# Side-chain replacements in a nanobody designed against mgp4

The target was GTPase activating protein homolog 4 (mgp4) from Dictyostelium discoideum.

Target sequence: IPIEEIMFKQKSKFPNLDIPYILVLLVNLIKKLDNGMGMKTEGIFRIPGHTSEVNALKKLINEQGEYQFPPDLYSIHPIASLLKLWLREMPQPLIPNYVYDKSLECQSIEEFIVFFKFLPASNQKIITYLAGFLNELVQPDNVVTSKMNLDNVAMVFAPSFLRCDSQDMILANVDREKTLVKLIIEGYLKLS

Starting nanobody, numbered sequentially along the chain: EVQLVESGGGLVQPGGSLRLSCAASGFTFSDYAMGWFRQAPGQEREFVAFITWSGGSTDYSDSAKGRFTISRDNAKNTVYLQMNSLKPEDTGVYFCAASRDYYTEGEFYDYWGQGTQVTVSS

In silico complex, binder last:
Amino acid sequence: IPIEEIMFKQKSKFPNLDIPYILVLLVNLIKKLDNGMGMKTEGIFRIPGHTSEVNALKKLINEQGEYQFPPDLYSIHPIASLLKLWLREMPQPLIPNYVYDKSLECQSIEEFIVFFKFLPASNQKIITYLAGFLNELVQPDNVVTSKMNLDNVAMVFAPSFLRCDSQDMILANVDREKTLVKLIIEGYLKLS
Amino acid sequence: EVQLVESGGGLVQPGGSLRLSCAASGFTFSDYAMGWFRQAPGQEREFVAFITWSGGSTDYSDSAKGRFTISRDNAKNTVYLQMNSLKPEDTGVYFCAASRDYYTEGEFYDYWGQGTQVTVSS
Repeated sequence: IPIEEIMFKQKSKFPNLDIPYILVLLVNLIKKLDNGMGMKTEGIFRIPGHTSEVNALKKLINEQGEYQFPPDLYSIHPIASLLKLWLREMPQPLIPNYVYDKSLECQSIEEFIVFFKFLPASNQKIITYLAGFLNELVQPDNVVTSKMNLDNVAMVFAPSFLRCDSQDMILANVDREKTLVKLIIEGYLKLS
Repeated sequence: EVQLVESGGGLVQPGGSLRLSCAASGFTFSDYAMGWFRQAPGQEREFVAFITWSGGSTDYSDSAKGRFTISRDNAKNTVYLQMNSLKPEDTGVYFCAASRDYYTEGEFYDYWGQGTQVTVSS
């Protein structure tokens, strides 16, 4: 479902929220679960949640029309898996294909900002929100336990931010995509 | 050039076993999650199993759980599917696939093998 349609449908319940509620819900669950220690979970965003649990979460969202999760689905790994999957399933990637090549040329956050401001407002807000979360995730006090440093997180989140349309460029662009996501995470304060 | 080449398919009786292999080349194998999918005639391709980059985590479709085991050997650039207690319903072409992340959705896999036929028949 396109971002604009999501924002339209959620307006009655969340009129003051300018990004999809599901993102806020999943990020907040990660931060709050395990007695506030969710971001320190070893292998977070790398270890998959069990497919059955991820599918149950997706089904609950679809059936209720509300973004509520039952208490018995507290595990961090299914929630982290769903966050990445939800972003991947969007009709267009967060960084739209029409700026894909230009975005990979960026050597600094300042170069990225030049065309970031041309993106739809929803894309800008979602990218900024996620970059802030991921910046917090990769702080040293979390990484010492999670073992998920900036490089690791950028690698596993690259498919959630970008999609290469050219089959023959996928391999050539792997490191470039990771580098761009690292720039975005490190420079997130400048996006706002 | 990326290549994924499946082998090990064949004809087997119900209750039998087969071990599928998929040899990978043309990319850094350890950077990719791997999956197995299957397709029966006239049906859509369906998820069977995936395995993460290092082999540390796996998951399976409901029909494969308990009977099939996915594994990988990153030193040999190979992913395997051990299939036990085979049923006629397991008949189809089995494909290995590679992606930057783990997925049950075939549309998110970047590279595909040509497939190997598995036939389970009495």

All structures and binding outcomes came from prediction rather than measurement.

## 1. Y32F+F108E+Y111F

The candidate Y32F+F108E+Y111F ranked far lower than its parent, the starting nanobody, and was discarded. In the parent, binder Y32 lay against target L171, F108 against target R88 and E89, and Y111 against target Q167, I170 and L171. The candidate could not be placed reliably, so its contacts were unknown. Exchanging a ring for a carboxylate beside target E89 was a plausible cause, although F108E was not tested alone.

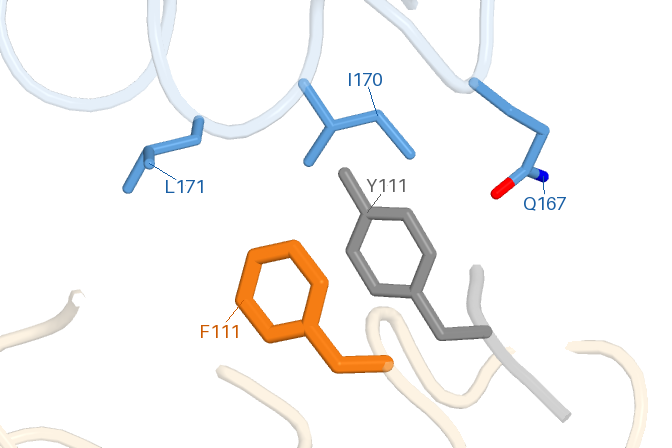
Binder Y111F with target Q167, I170 and L171, showing the old side chain in gray, the new in orange and target residues in blue. Here and below, any dashes link polar atoms that lie close in one sampled model; the discussion ignores those that don't recur across predictions.

## 2. S57W+Y102I+F108D+D110Q

With S57W+Y102I+F108D+D110Q, predicted affinity decreased sharply, and the parent was kept. Binder S57 and Y102 had rested on target P48, with Y102 also hydrogen-bonded to target S81 and K84, while binder D110 had contacted target Q167 and I170. No dependable binding geometry emerged. An acid again replaced binder F108, suggesting a shared cause, but losing the tyrosine could have mattered as much.

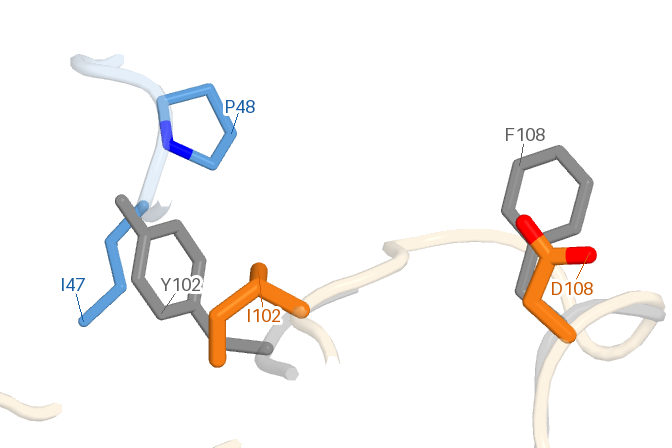
Binder Y102I and F108D with target I47 and P48, the parent superimposed on the candidate's pose.

## 3. Y103W+E107D

Y103W+E107D was predicted to be neutral and was not adopted. In CDR3, binder Y103 had leaned on target R88 and hydrogen-bonded to it. The larger W103 lacked that bond but spread across target K84, L85 and R88, perhaps an even exchange. Binder position 107 made no persistent contact with either acid. A close approach between the like charges of binder E105 and target E89 disappeared, as did packing between binder Y111 and target Q167.

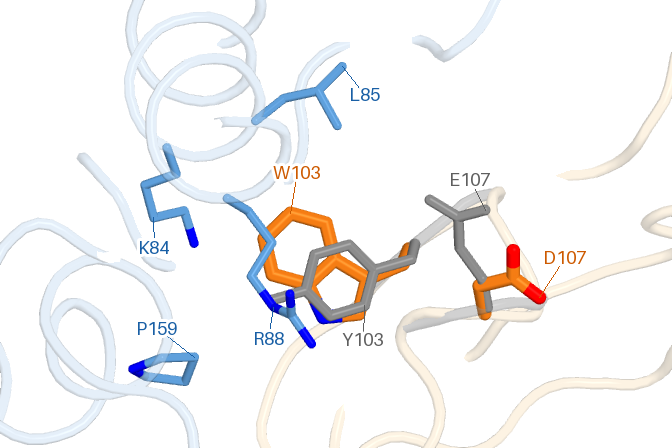
Binder Y103W and E107D with target K84, L85, R88 and P159.

## 4. E107D+F108Y

Computed binding held roughly steady with E107D+F108Y, leaving the parent in place. Binder Y108 preserved the ring's packing against target R88 and E89 and added a hydrogen bond to E89. Binder D107 remained unengaged, and E105 and Y111 lost the same contacts as in candidate 3. Together with candidates 1 and 2, this suggested that the ring at 108 mattered more than an added hydroxyl.

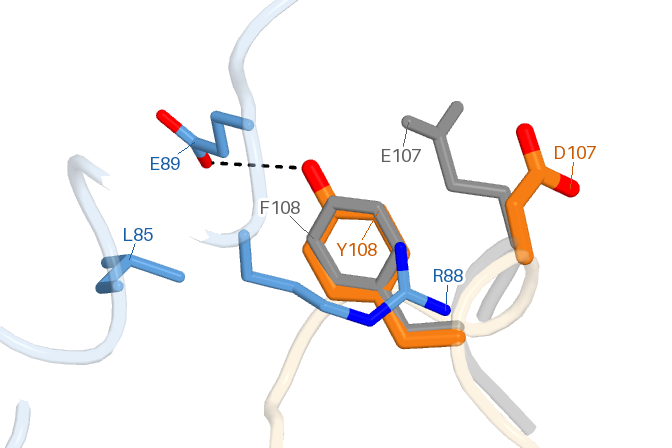
Binder F108Y and E107D with target L85, R88 and E89.

## 5. S54D+G55S+S57E+E107D

The candidate S54D+G55S+S57E+E107D ranked higher and became the parent. In CDR2, the longer E57 reached target I47 as well as P48. Binder S54 had grazed target R46, whereas binder D54, S55 and D107 made no lasting contacts. Elsewhere, binder Y102 gained packing against target S81, and binder E105 no longer sat close to target E89.

Broader packing and added negative charge near target R46 may both have helped. E107D had appeared in two neutral candidates, which pointed toward CDR2, but no single replacement was isolated.

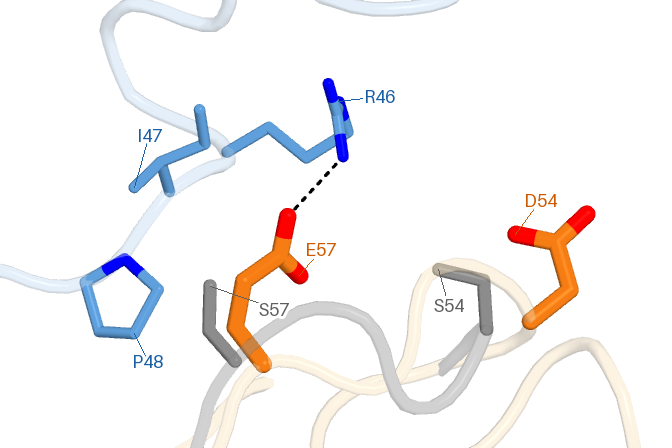
Binder S57E and S54D with target R46, I47 and P48.

## 6. T28I

T28I was predicted to be harmless but brought no gain and was not retained. Neither threonine nor isoleucine at this CDR1 position engaged the target consistently, so the extra hydrophobic surface presumably found no partner.

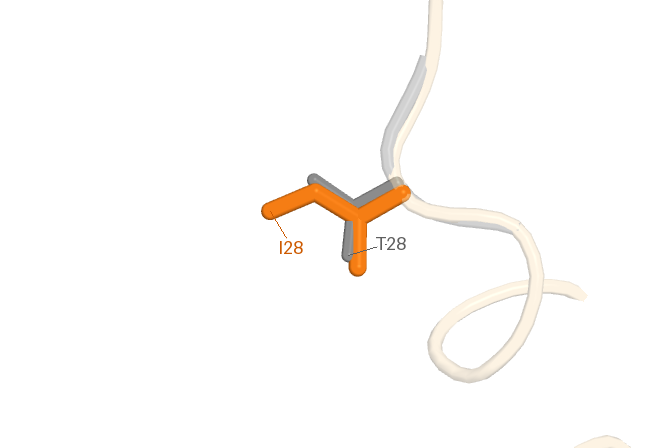
Binder T28I, with no target residue near enough to be drawn.

## 7. E105P

E105P was predicted to be probably deleterious and was set aside. Binder E105 had formed a salt bridge with target K58 in the starting design, but had no stable contact in this parent, and proline made none either. The nanobody shifted on the target, possibly because proline's restricted backbone altered the shape of CDR3.

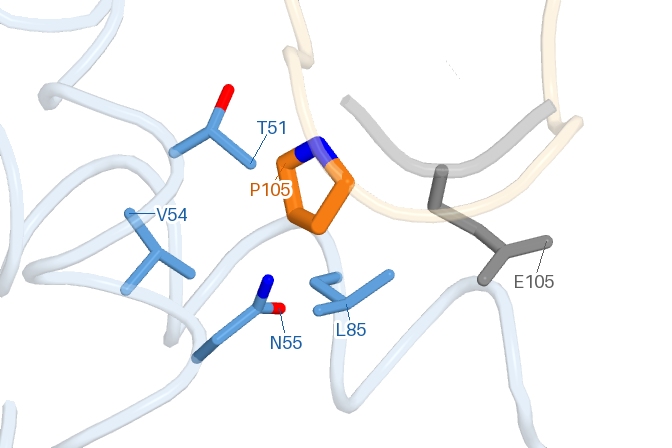
Binder E105P with target T51, V54, N55 and L85, the parent superimposed on the candidate's pose.

## 8. Y32W+D110E

With Y32W+D110E, predicted affinity increased, and both replacements were carried forward. In CDR1, W32 lay against target L171, as tyrosine had. In CDR3, E110 kept the backbone hydrogen bond to target Q167 and the packing against I170. The unchanged partners did not explain the gain, although the larger side chains may have covered the hydrophobic target pair I170 and L171 more fully.

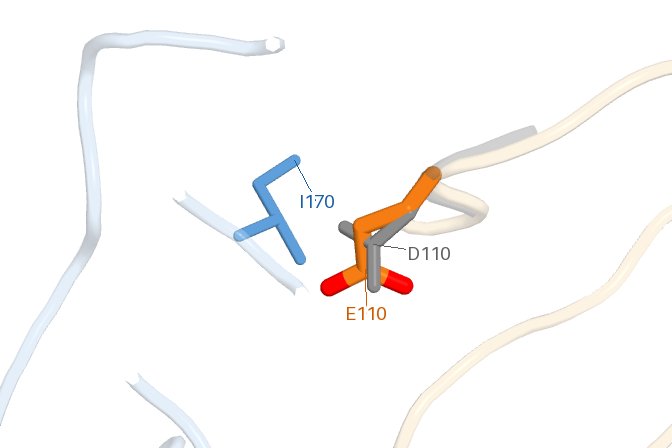
Binder D110E with target I170.

## 9. S30D

S30D ranked about level with the parent, which was kept. This CDR1 position had no regular target partner as serine or aspartate. Packing was lost between binder V2 and target L171 and between binder Y111 and target I170, apparently at little cost.

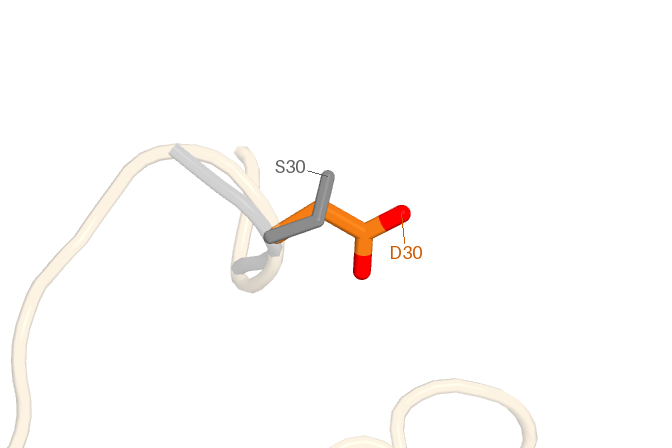
Binder S30D, with no target residue near enough to be drawn.

## 10. W32Y+S55R+E110D

Computed binding went down with W32Y+S55R+E110D, and the candidate was dropped. The reversions undid candidate 8, with binder Y32 still against target L171 and binder D110 still contacting target Q167 and I170. Binder R55, replacing an unengaged serine, pressed against target R46 and brought positive charges together. Repulsion, the smaller side chains at 32 and 110, or both could have accounted for the decline.

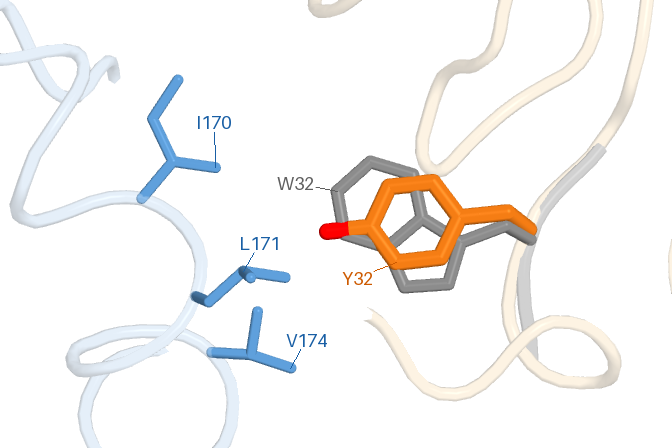
Binder W32Y with target I170, L171 and V174.

## 11. Y109F+E110D

Y109F+E110D was predicted to be harmful, though with some doubt, and the parent stood. Neither ring at CDR3 position 109 held a contact with the target. Binder D110 still touched target I170 but lost the backbone hydrogen bond to Q167. Aspartate had supported that bond in earlier designs, so shortening the side chain was not a sufficient explanation.

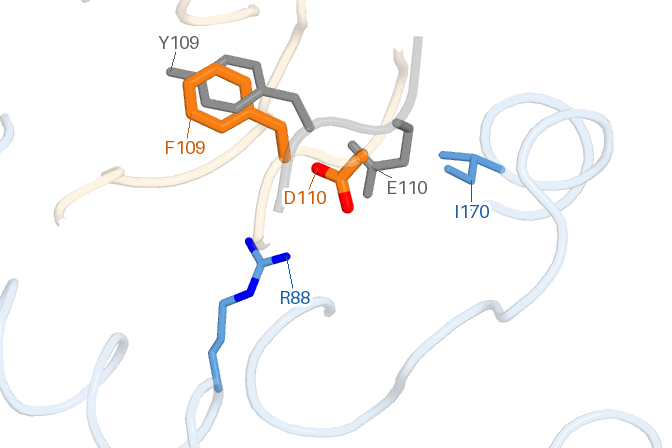
Binder E110D and Y109F with target R88 and I170.

## 12. F50Y+E105Q

F50Y+E105Q left predicted affinity essentially unchanged and was not adopted. In CDR2, Y50 rested on target P48 as phenylalanine had, while binder Q105 brushed target L85 and E89. Binder D59 gained packing against target H50 and T51, and binder Y102 gained a hydrogen bond to target K84. However, binder E57 lost contact with target I47, as did binder Y111 with target I170. These changes may have offset one another.

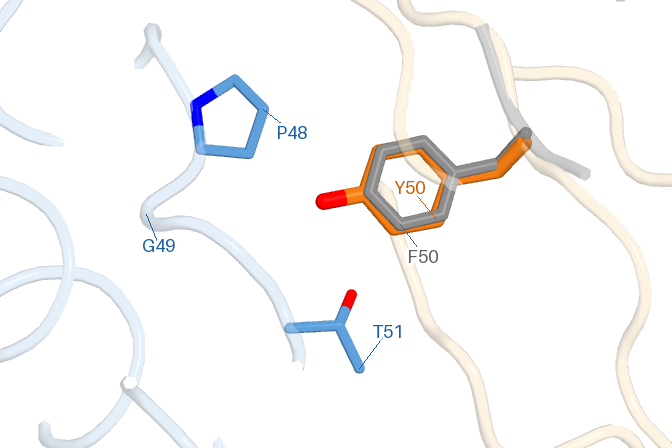
Binder F50Y with target P48, G49 and T51.

## 13. S30D+F50Y

The candidate S30D+F50Y ranked slightly lower and was discarded. Binder D30 remained unengaged, Y50 stayed on target P48, and binder Y111 gained packing against target L171, none of which explained the decrease. Because S30D alone had been neutral, the added hydroxyl at position 50 was the likelier source of the small cost.

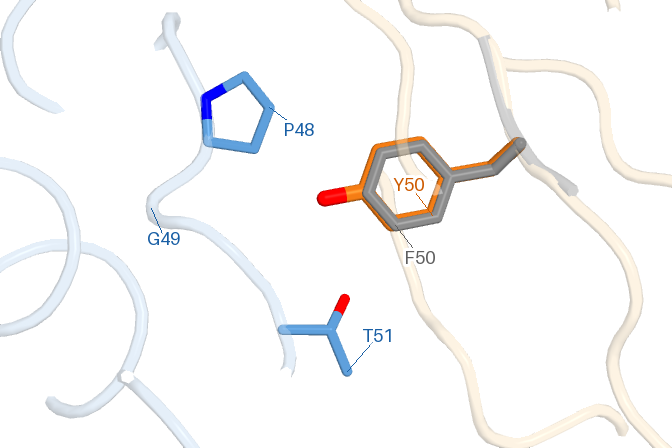
Binder F50Y beside target P48, G49 and T51.

## 14. E105Q

Computed binding went up slightly with E105Q, which entered the parent. Where the binder's glutamate had lacked a stable partner, glutamine hydrogen-bonded to target E89. An amide can donate a hydrogen bond to a carboxylate that would repel another acid, which probably explained the gain. In candidate 12 this bond was absent, and F50Y may have masked any small benefit.

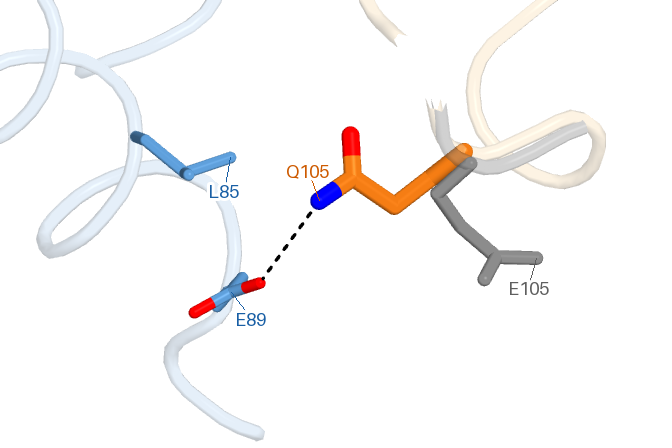
Binder E105Q with target L85 and E89.

## 15. F50S+E57L

F50S+E57L was predicted to be strongly deleterious, and the parent was retained. The small S50 lost the contact that binder F50 had made with target P48. In this parent, binder E57 formed a salt bridge with target R46 and lay against I47 and P48, whereas leucine touched only target P48 and H50.

Binder W53 also moved from target R46 and V156 to P48, and binder D59 lost its hydrogen bond to the target T51 backbone. New contacts from binder Y103 to target L85 and R88 evidently did not compensate. Losing the ring, the charge or both probably unsettled CDR2.

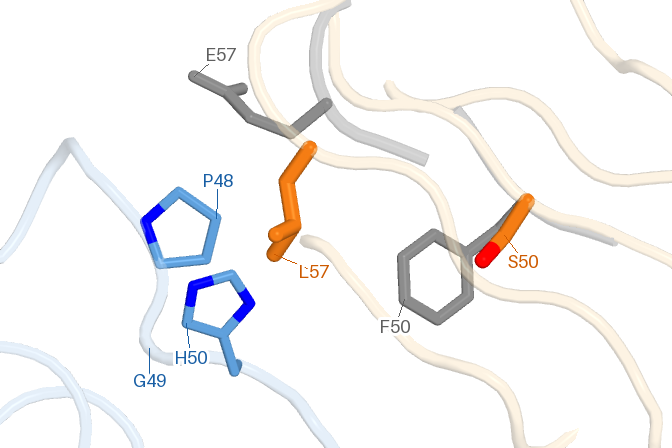
Binder E57L and F50S with target P48, G49 and H50, the parent superimposed on the candidate's pose.

## Final design and target preferences

Candidate 14 was the best design and ranked far higher than the start. It carried Y32W+S54D+G55S+S57E+E105Q+E107D+D110E, and its interface was predicted with confidence.

Final sequence: EVQLVESGGGLVQPGGSLRLSCAASGFTFSDWAMGWFRQAPGQEREFVAFITWDSGETDYSDSAKGRFTISRDNAKNTVYLQMNSLKPEDTGVYFCAASRDYYTQGDFYEYWGQGTQVTVSS

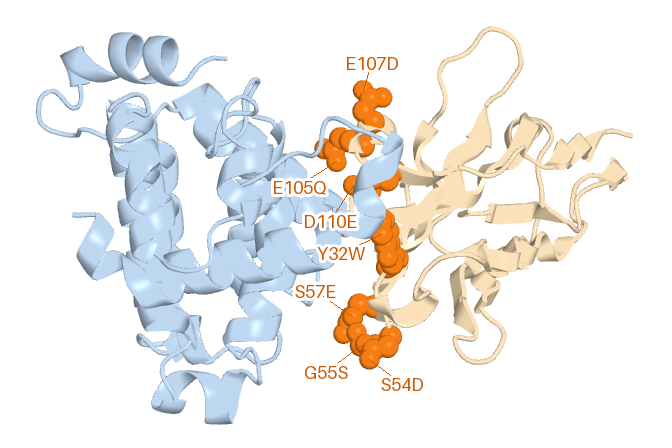
The whole final complex, with the target in pale blue, the binder in pale orange and side chains that differ from the start as orange spheres.

Along target R46 to T51, the predictions favored aromatic packing flanked by acidic and small polar side chains. Binder F50 and Y102 covered target P48, and binder W53 lay against target R46 and V156. Binder E57 paired with target R46, which also hydrogen-bonded to binder S55, while binder D59 bonded to target T51.

Along target S81 to E89, the preferred design placed an acid, D101, against target K84, aromatic rings at 103 and 108 against target R88, and a neutral amide at 105 beside target E89. At target I170 and L171, the predictions favored binder W32 and E110 as a pair, and nearby binder R100 formed a salt bridge with target E177. Binder W53, D59, R100 and D101 were never varied, so their roles rested on modelled contacts alone.

The predictions disfavored candidates with an acid at binder position 108, arginine at 55, a return to aspartate at 110, or F50S with E57L, although each was seen only in combination. Proline at 105 was probably unfavorable too, and replacements at the noncontacting positions 28 and 30 offered no predicted benefit.